The target is a DUF1858 domain-containing protein from Lachnospiraceae: MADVTKDMKISDILALNELIAPFLMQNGMGCVSCAASQAESLEEACEAHGIDVDDLTEDLNDVLREYREIQEASQNA

The starting binder is a nanobody: QVQLQESGGGSVQAGGSLRLSCVASGSTSSLLRMDWYRQAPGKQRELVAGILVVFFEFYGDFVKGRFTISRDNAKNTVYLQMDSLKPEDTAVYYCAARASRSRGPREMYWGHGTQVTVSS

Structure prediction before any mutation:
């Protein structure tokens, strides 16, 4: 699965994994559903909230990789 | 550099409870997950519980229902509440943490371990 990129729409990103909405909220995106309903990209939403999109995208992709590894380890146990 | 310090271990009778704590210090802003592992003599180290970010908790198969992991973001501390302890839970319990992998794969950081002994 390809990594999240800053030009993707929030709504498309949220469909990838259930952890993304709480992760974004915890990182300062107080109304993730607002960003999704406005068809904003991750970059546009981060700009609106004063968030460094490059740092956030990097951390988000690391979280998603950790989640995938945890799920795979559970299946292979 | 991240340092992990476990506390709360000790001896307890079967059916009892203990609460382990692990405090992270150093460069903690990049920590993505914090876990508890255990290792009994002659056995492989095994995952007890983990927490990804602050809200995705996961547990080893043997643990569900008896142990609970939680995290206090303000103190960079993770807790393991252990209830209904059995003698088979006797082991050294290790705190572990993993930082961001943005610069490539990294080994987990490990604490020194804390002994938990459950007597029948």
């Amino acid at each position: 699965m390809a990594d999240v990129t800053k030009d993707m729409k929030i709504s498309d990103i949220l469909a990838l994994n259930e952890l993304i909405a709480p992760f974004l909220m915890q990182n300062g995106m107080g109304c993730v559903s607002c960003a999704a309903s406005q068809a904003e990209s991750l970059e546009e939403a981060c700009e609106a909230h004063g968030i460094d999109v490059d740092d956030l995208t990097e951390d988000l992709n690391d979280v998603l990789r950790e989640y995938r590894e945890i799920q795979e380890a559970s299946q292979n146990a | 550099q991240v340092q992990l310090q476990e506390s709360g271990g000790g001896s307890v009778q079967a059916g009892g409870s203990l609460r382990l704590s692990c405090v992270a210090s150093g460069s903690t802003s990049s920590l993505l997950r914090m876990d508890w592992y255990r290792q009994a003599p002659g056995k492989q180290r095994e995952l007890v519980a983990g927490i990804l970010v602050v809200f995705f908790e996961f547990y080893g198969d043997f643990v569900k229902g008896r142990f609970t992991i939680s995290r206090d973001n303000a103190k960079n501390t993770v807790y393991l509440q252990m209830d209904s302890l059995k003698p088979e839970d006797t082991a050294v319990y290790y705190c572990a943490a993993r930082a961001s992998r943005s610069r490539g794969p990294r080994e987990m950081y490990w604490g020194h371990g804390t002994q938990v002994t459950v007597s029948s």

The site is largely helical, with a hydrophobic patch (target Leu19, Pro22, Val63, Tyr67 and Ile70) beside an acidic stretch (target Glu58, Asp62, Glu66 and Glu69). The nanobody's CDR2 loop covers the patch, while CDR1 and CDR3 face the acids. Numbering runs sequentially along each chain rather than following an antibody scheme. All structures and effects on binding here are computed, not measured in a laboratory. Each step modifies the incumbent, the best design so far.

## Step 1

Binder Leu32 rests against target Asp62, and binder Phe58 against target Ile70. What does L32F/F58Q do?

It scores below the starting design, and no reliable pose emerges. Crowding at 32 or lost hydrophobic contact at 58 could be responsible.

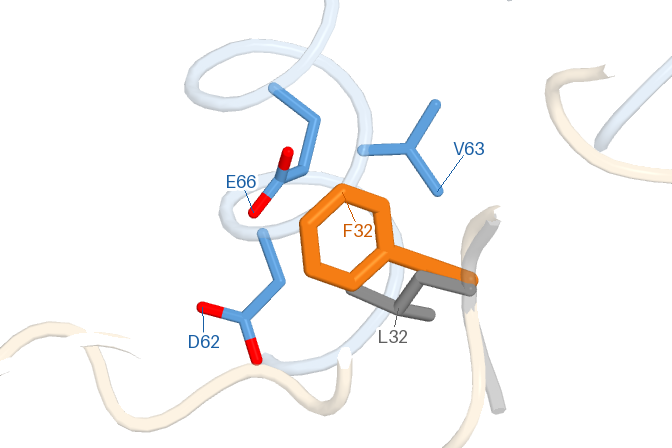
L32F laid onto the earlier pose near target Asp62, Val63 and Glu66, with the old side chain gray, the new orange and target residues blue. Dashes in these pictures mark polar contacts in a single prediction; a bond that most other predictions lack is treated as absent in the text.

## Step 2

How does F58L alone fare, replacing the ring that touches target Ile70?

It comes out behind in the prediction. The complex is too uncertain to interpret, though leucine may lack the ring's reach.

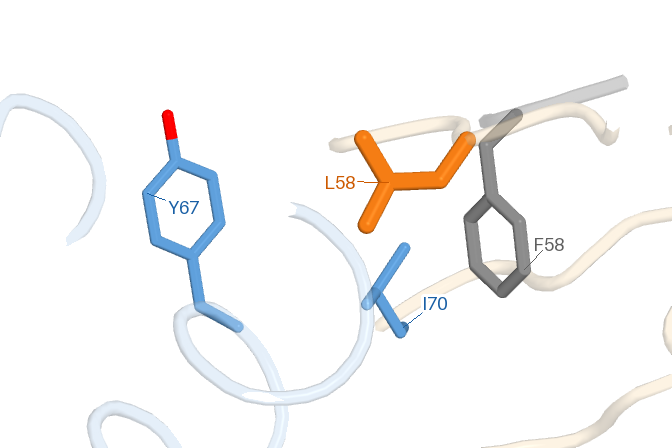
F58L beside target Tyr67 and Ile70.

## Step 3

Binder Leu52 lies among target Val63, Glu66, Tyr67 and Ile70, while binder Ser102 hydrogen-bonds to target Glu58 and Asp62. What follows from L52E/S102G?

The pair is predicted to weaken binding and gives no dependable pose. A carboxylate between hydrophobic residues and target Glu66 is probably costly, although the glycine may contribute.

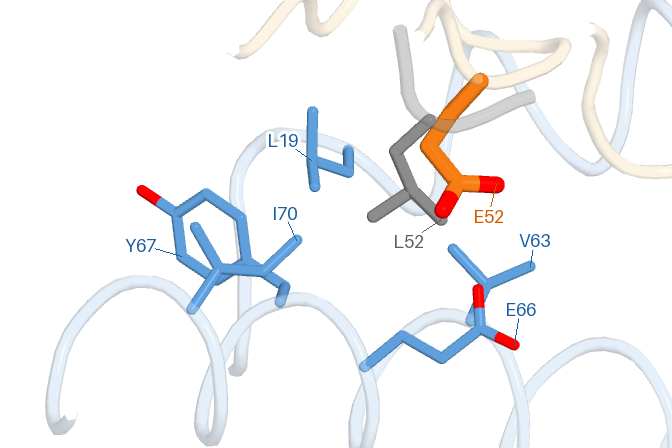
L52E among target Leu19, Val63, Glu66, Tyr67 and Ile70.

## Step 4

In CDR3, Ser100 and Ser102 hydrogen-bond to target Asp62, the latter also to target Glu58. How does S100Y/S102R compare?

It scores above the starting design and becomes the incumbent. Tyr100 lies against target Phe23, Asp59 and Val63, and Arg102 forms salt bridges with target Asp55 and Asp59. Added packing and complementary charge plausibly outweigh the serines' hydrogen bonds, but neither substitution is tested alone.

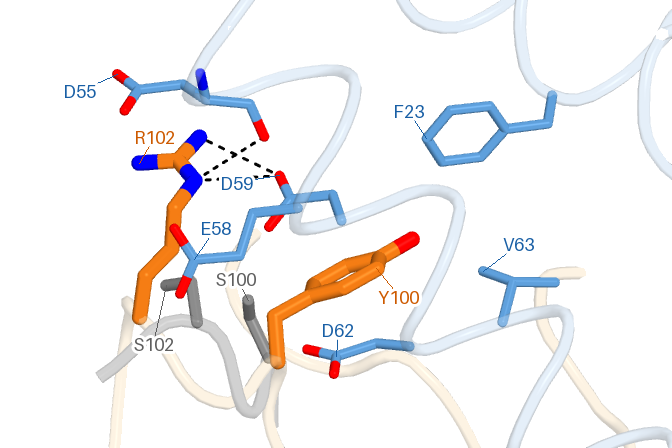
S100Y/S102R, with the old binder laid onto the new pose, near target Phe23, Asp55, Asp59 and Val63.

## Step 5

Binder Val53 touches target Val63, and binder Arg101 meets target Asp62 through a salt bridge and a backbone hydrogen bond, close to target Arg65. What comes of V53A/R101H?

The variant falls behind in the prediction. Ala53 still reaches target Val63, but His101 leaves target Asp62 and only grazes Glu58, while binder Arg102 trades target Asp59 for Glu58. Thinner packing or the altered CDR3 contacts could explain the loss.

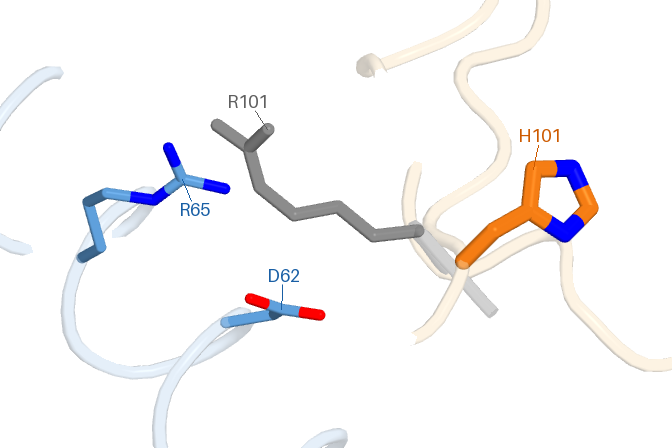
R101H near target Asp62 and Arg65.

## Step 6

In the incumbent, Leu52 sits against target Glu66 and Tyr67. What is the effect of L52Y?

It scores far below the incumbent, with no trustworthy placement on the target. The space may be too tight for a rigid ring with a polar tip.

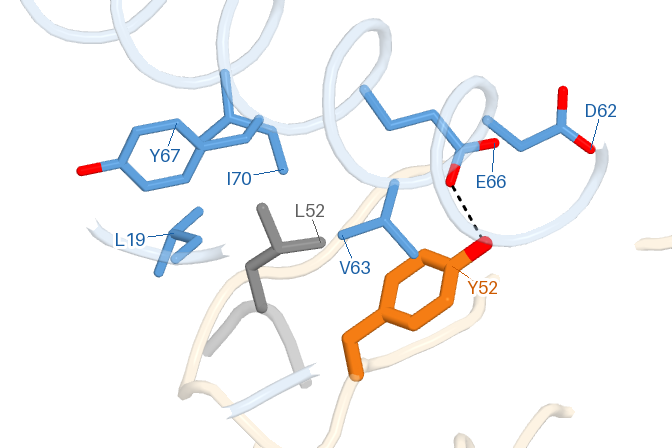
L52Y amid target Leu19, Val63, Glu66, Tyr67 and Ile70.

## Step 7

In CDR2, Val53 contacts target Val63, and Phe55 covers target Leu19 and Pro22. Where does V53I/F55I land?

It comes out ahead in the prediction and is kept. Ile53 spans target Leu19, Phe23 and Val63 and makes a backbone hydrogen bond to target Gln26. Ile55 retains target Pro22, and binder Leu52 picks up target Leu19. The longer side chain at 53 may fill the patch better, though either substitution could be responsible.

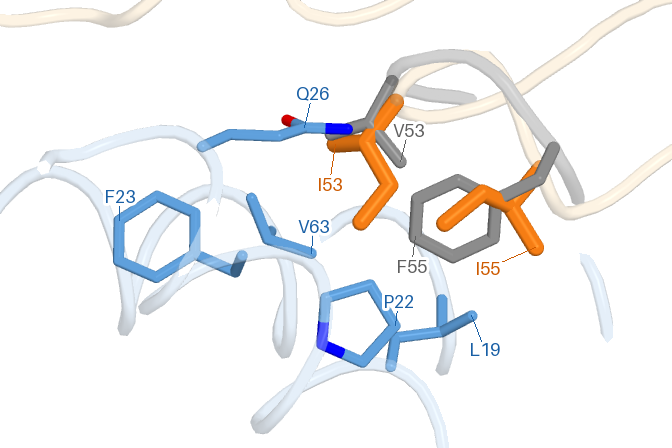
V53I/F55I with target Leu19, Pro22, Phe23, Gln26 and Val63.

## Step 8

Binder Leu32 now touches target Asp62, Val63 and Glu66, and binder Phe56 touches target Leu19 and Tyr67. What happens with L32S/F56W?

Binding is predicted to weaken greatly. Trp56 adds target Ile70 and Gln71, but Ser32 scarcely reaches target Glu66, and binder Ile53 loses target Leu19 and Gln26. The larger ring apparently cannot make up for the missing leucine, and might itself disturb CDR2.

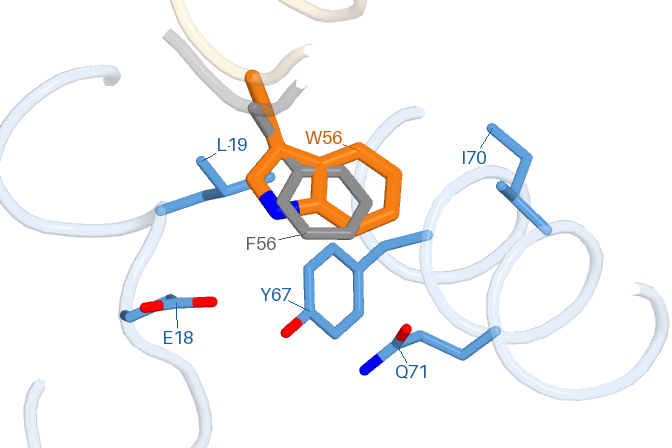
F56W near target Leu19, Tyr67, Ile70 and Gln71.

## Step 9

Binder Phe58 still leans on target Ile70. How does F58I perform?

It scores below the incumbent. Ile58 keeps that contact, yet binder Ile53 lets go of target Leu19 and Gln26. Together with F58L, this suggests that the ring seats CDR2 better than a branched aliphatic side chain does.

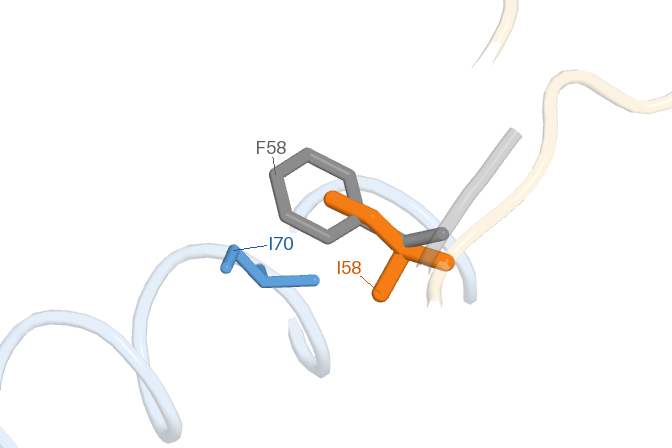
F58I beside target Ile70.

## Step 10

Binder Tyr100 covers target Phe23, Asp59 and Val63, while binder Arg102 pairs with target Asp55 and Asp59. What does Y100M/R102S yield?

The prediction puts it far behind. Met100 misses target Val63, and Ser102 hydrogen-bonds to target Asp59 in place of the salt bridges. Reduced packing and lost charge pairing are both plausible causes.

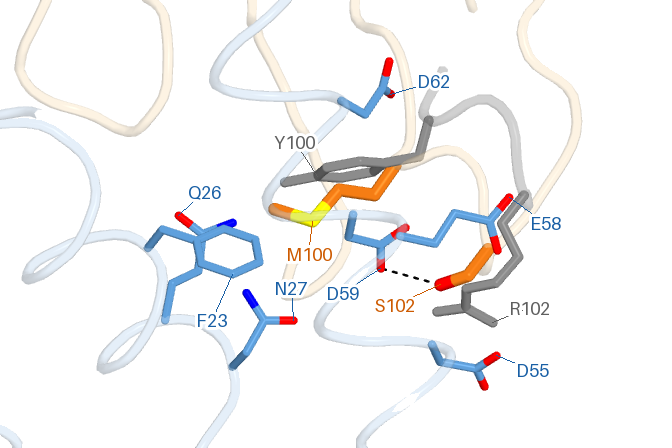
Y100M/R102S near target Phe23, Asp55, Glu58 and Asp59.

## Step 11

What does L32A do to the CDR1 position that touches target Asp62, Val63 and Glu66?

It is predicted to weaken binding. Ala32 merely brushes target Val63, binder Arg33 loses target Ile70, and binder Ile53 loses target Leu19 and Gln26. Leucine's bulk seems to support neighbouring contacts as well as its own.

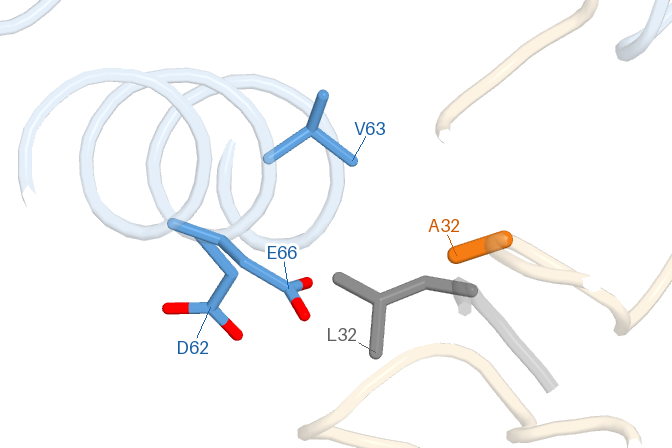
L32A facing target Asp62, Val63 and Glu66.

## Step 12

Binder Leu52 is surrounded by target Leu19, Glu66, Tyr67 and Ile70. How does the similarly sized L52N fare?

It scores far below the incumbent, and the pose is uncertain. Size alone appears insufficient, probably because burying an amide sacrifices its hydrogen bonds to water.

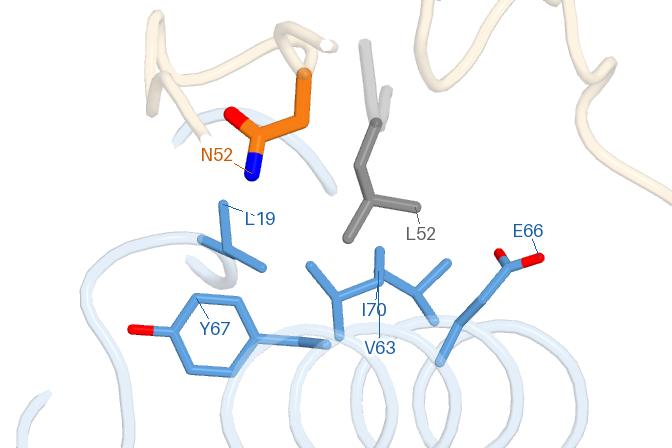
L52N among target Leu19, Val63, Glu66, Tyr67 and Ile70.

## Step 13

Binder Arg101 forms a salt bridge and a backbone hydrogen bond with target Asp62, near the positive target Arg65. What results from R101G?

It scores about level with the incumbent, so arginine stays. Gly101 preserves the backbone bond. That bond may be what matters here, or relief from repulsion may offset the lost salt bridge.

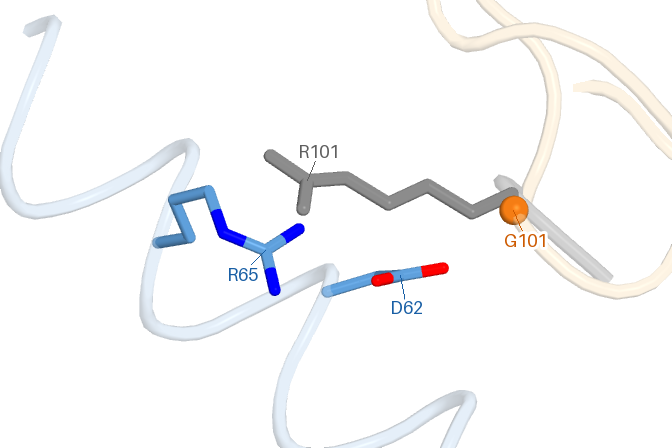
R101G near target Asp62 and Arg65.

## Step 14

Binder Arg103 pairs with target Asp59. How does R103K compare?

Predicted binding is essentially unchanged, and the incumbent stands. Lys103 makes the same salt bridge, suggesting that either positive side chain serves.

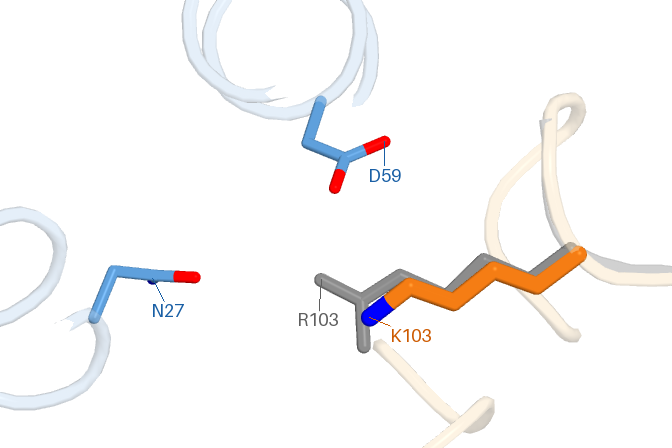
R103K near target Asn27 and Asp59.

## Step 15

Met108 in CDR3 has no lasting contact with the target. What does M108E bring?

It scores above the incumbent and is carried forward. Glu108 has no consistent target partner either, so the contacts do not explain the gain.

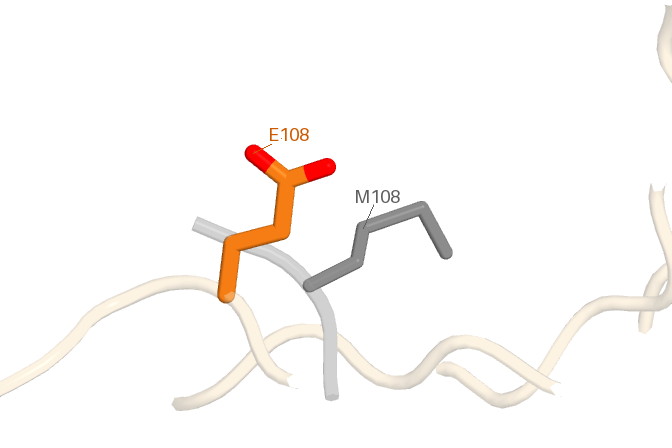
M108E, with no target residue close enough to draw.

## Step 16

Binder Val54 touches target Gln26 in the starting design but has no stable partner in the incumbent. What is the effect of V54N?

It is predicted to strengthen binding and is kept. Asn54 likewise holds no contact, and binder Ile55 loses target Leu19, leaving the gain unexplained. A polar residue may simply suit an exposed position.

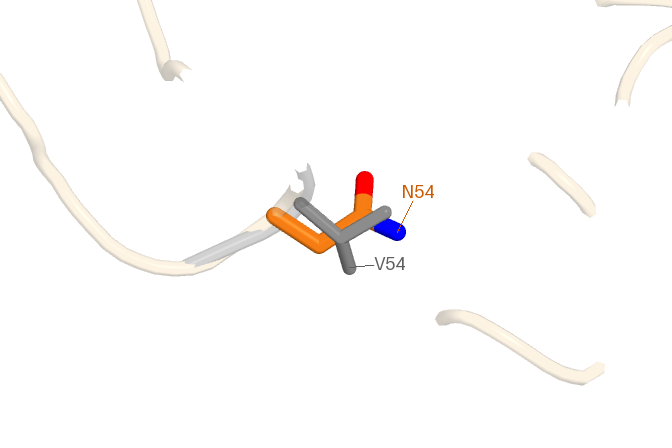
V54N, with no target residue within drawing range.

## Step 17

Binder Leu52 touches target Leu19, Val63, Glu66, Tyr67 and Ile70, and binder Arg101 holds target Asp62. Where does L52F/R101H land?

It comes out far behind in the prediction. Phe52 keeps the same neighbours, but the pose shifts, His101 disengages, and binder Leu32 and Tyr100 both lose target Val63. The ring may wedge the surfaces apart, consistent with L52Y, though histidine could share the blame.

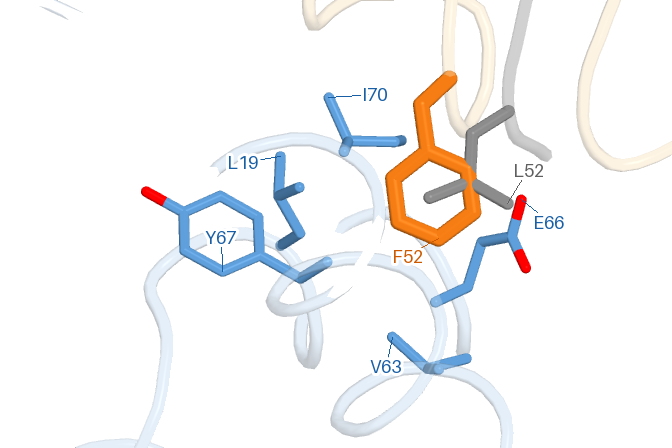
L52F among target Leu19, Val63, Glu66, Tyr67 and Ile70.

## Step 18

Binder Phe56 lies on target Leu19, Tyr67 and Ile70, while binder Glu57 has no regular target partner. What follows from F56G/E57L?

The pair scores above the incumbent and replaces it. Gly56 only skims target Leu19 and Leu57 finds no lasting partner, but framework Leu47 now meets target Ala73 and Ser74, and binder Arg33 nestles against target Glu66. Removing the ring may let the nanobody settle along the helix, though the substitutions' effects cannot be separated.

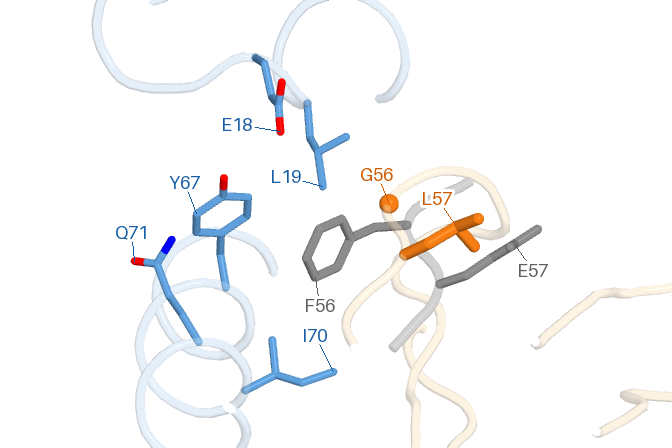
F56G/E57L near target Leu19, Tyr67, Ile70 and Gln71.

## Step 19

Binder Ile53 touches target Leu19, Phe23 and Val63, and binder Tyr100 touches target Phe23, Asp59 and Val63. What does I53T/Y100I do?

It is predicted to weaken binding. Thr53 keeps the backbone bond to target Gln26 but loses Leu19, while Ile100 touches only target Asp59 and Asp62. Poorer coverage of the hydrophobic patch, from either substitution, is the likely cost.

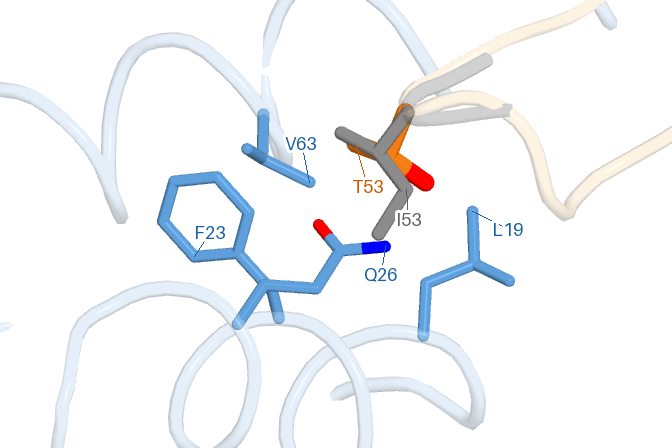
I53T near target Leu19, Phe23, Gln26 and Val63.

## The resulting design

The best design comes from step 18. It carries V53I/V54N/F55I/F56G/E57L/S100Y/S102R/M108E, scores far above the start and has a confidently modelled interface: QVQLQESGGGSVQAGGSLRLSCVASGSTSSLLRMDWYRQAPGKQRELVAGILINIGLFYGDFVKGRFTISRDNAKNTVYLQMDSLKPEDTAVYYCAARAYRRRGPREEYWGHGTQVTVSS

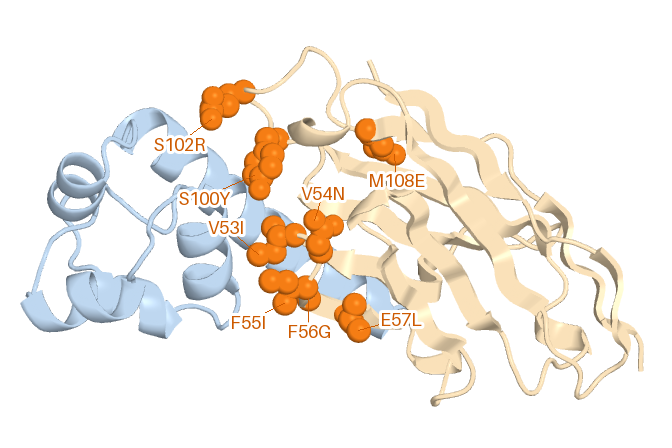
The final complex, with the target pale blue, the binder pale orange and side chains that differ from the start as orange spheres.

The predictions favor a closely fitted hydrophobic centre. Binder Leu32, Leu52, Ile53 and Tyr100 converge on target Val63 and between them reach target Leu19 and Phe23. Leucine is preferred at 32 and 52, and phenylalanine at 58 over target Ile70. Support for isoleucine at 53 and 55 and tyrosine at 100 comes only from paired substitutions.

Around that centre, they favor positive charge facing the target's acids: binder Arg102 at Asp55 and Asp59, and arginine or lysine at 103 beside Asp59. Binder Arg33 and Arg98 pair with target Glu66, and framework Leu47, Asp61 and Phe62 meet the target's C-terminal end, although none of these is varied. At binder position 101, a backbone bond to target Asp62 appears sufficient. Binder Asn54, Glu108 and the Gly56/Leu57 pair are favored despite making little or no direct contact.

The predictions argue against polar or aromatic residues at binder position 52, small ones at 32 and aliphatic replacements at 58. Histidine at 101 and replacements for Tyr100 or Arg102 are also suspect, appearing only in pairs that score below the incumbent.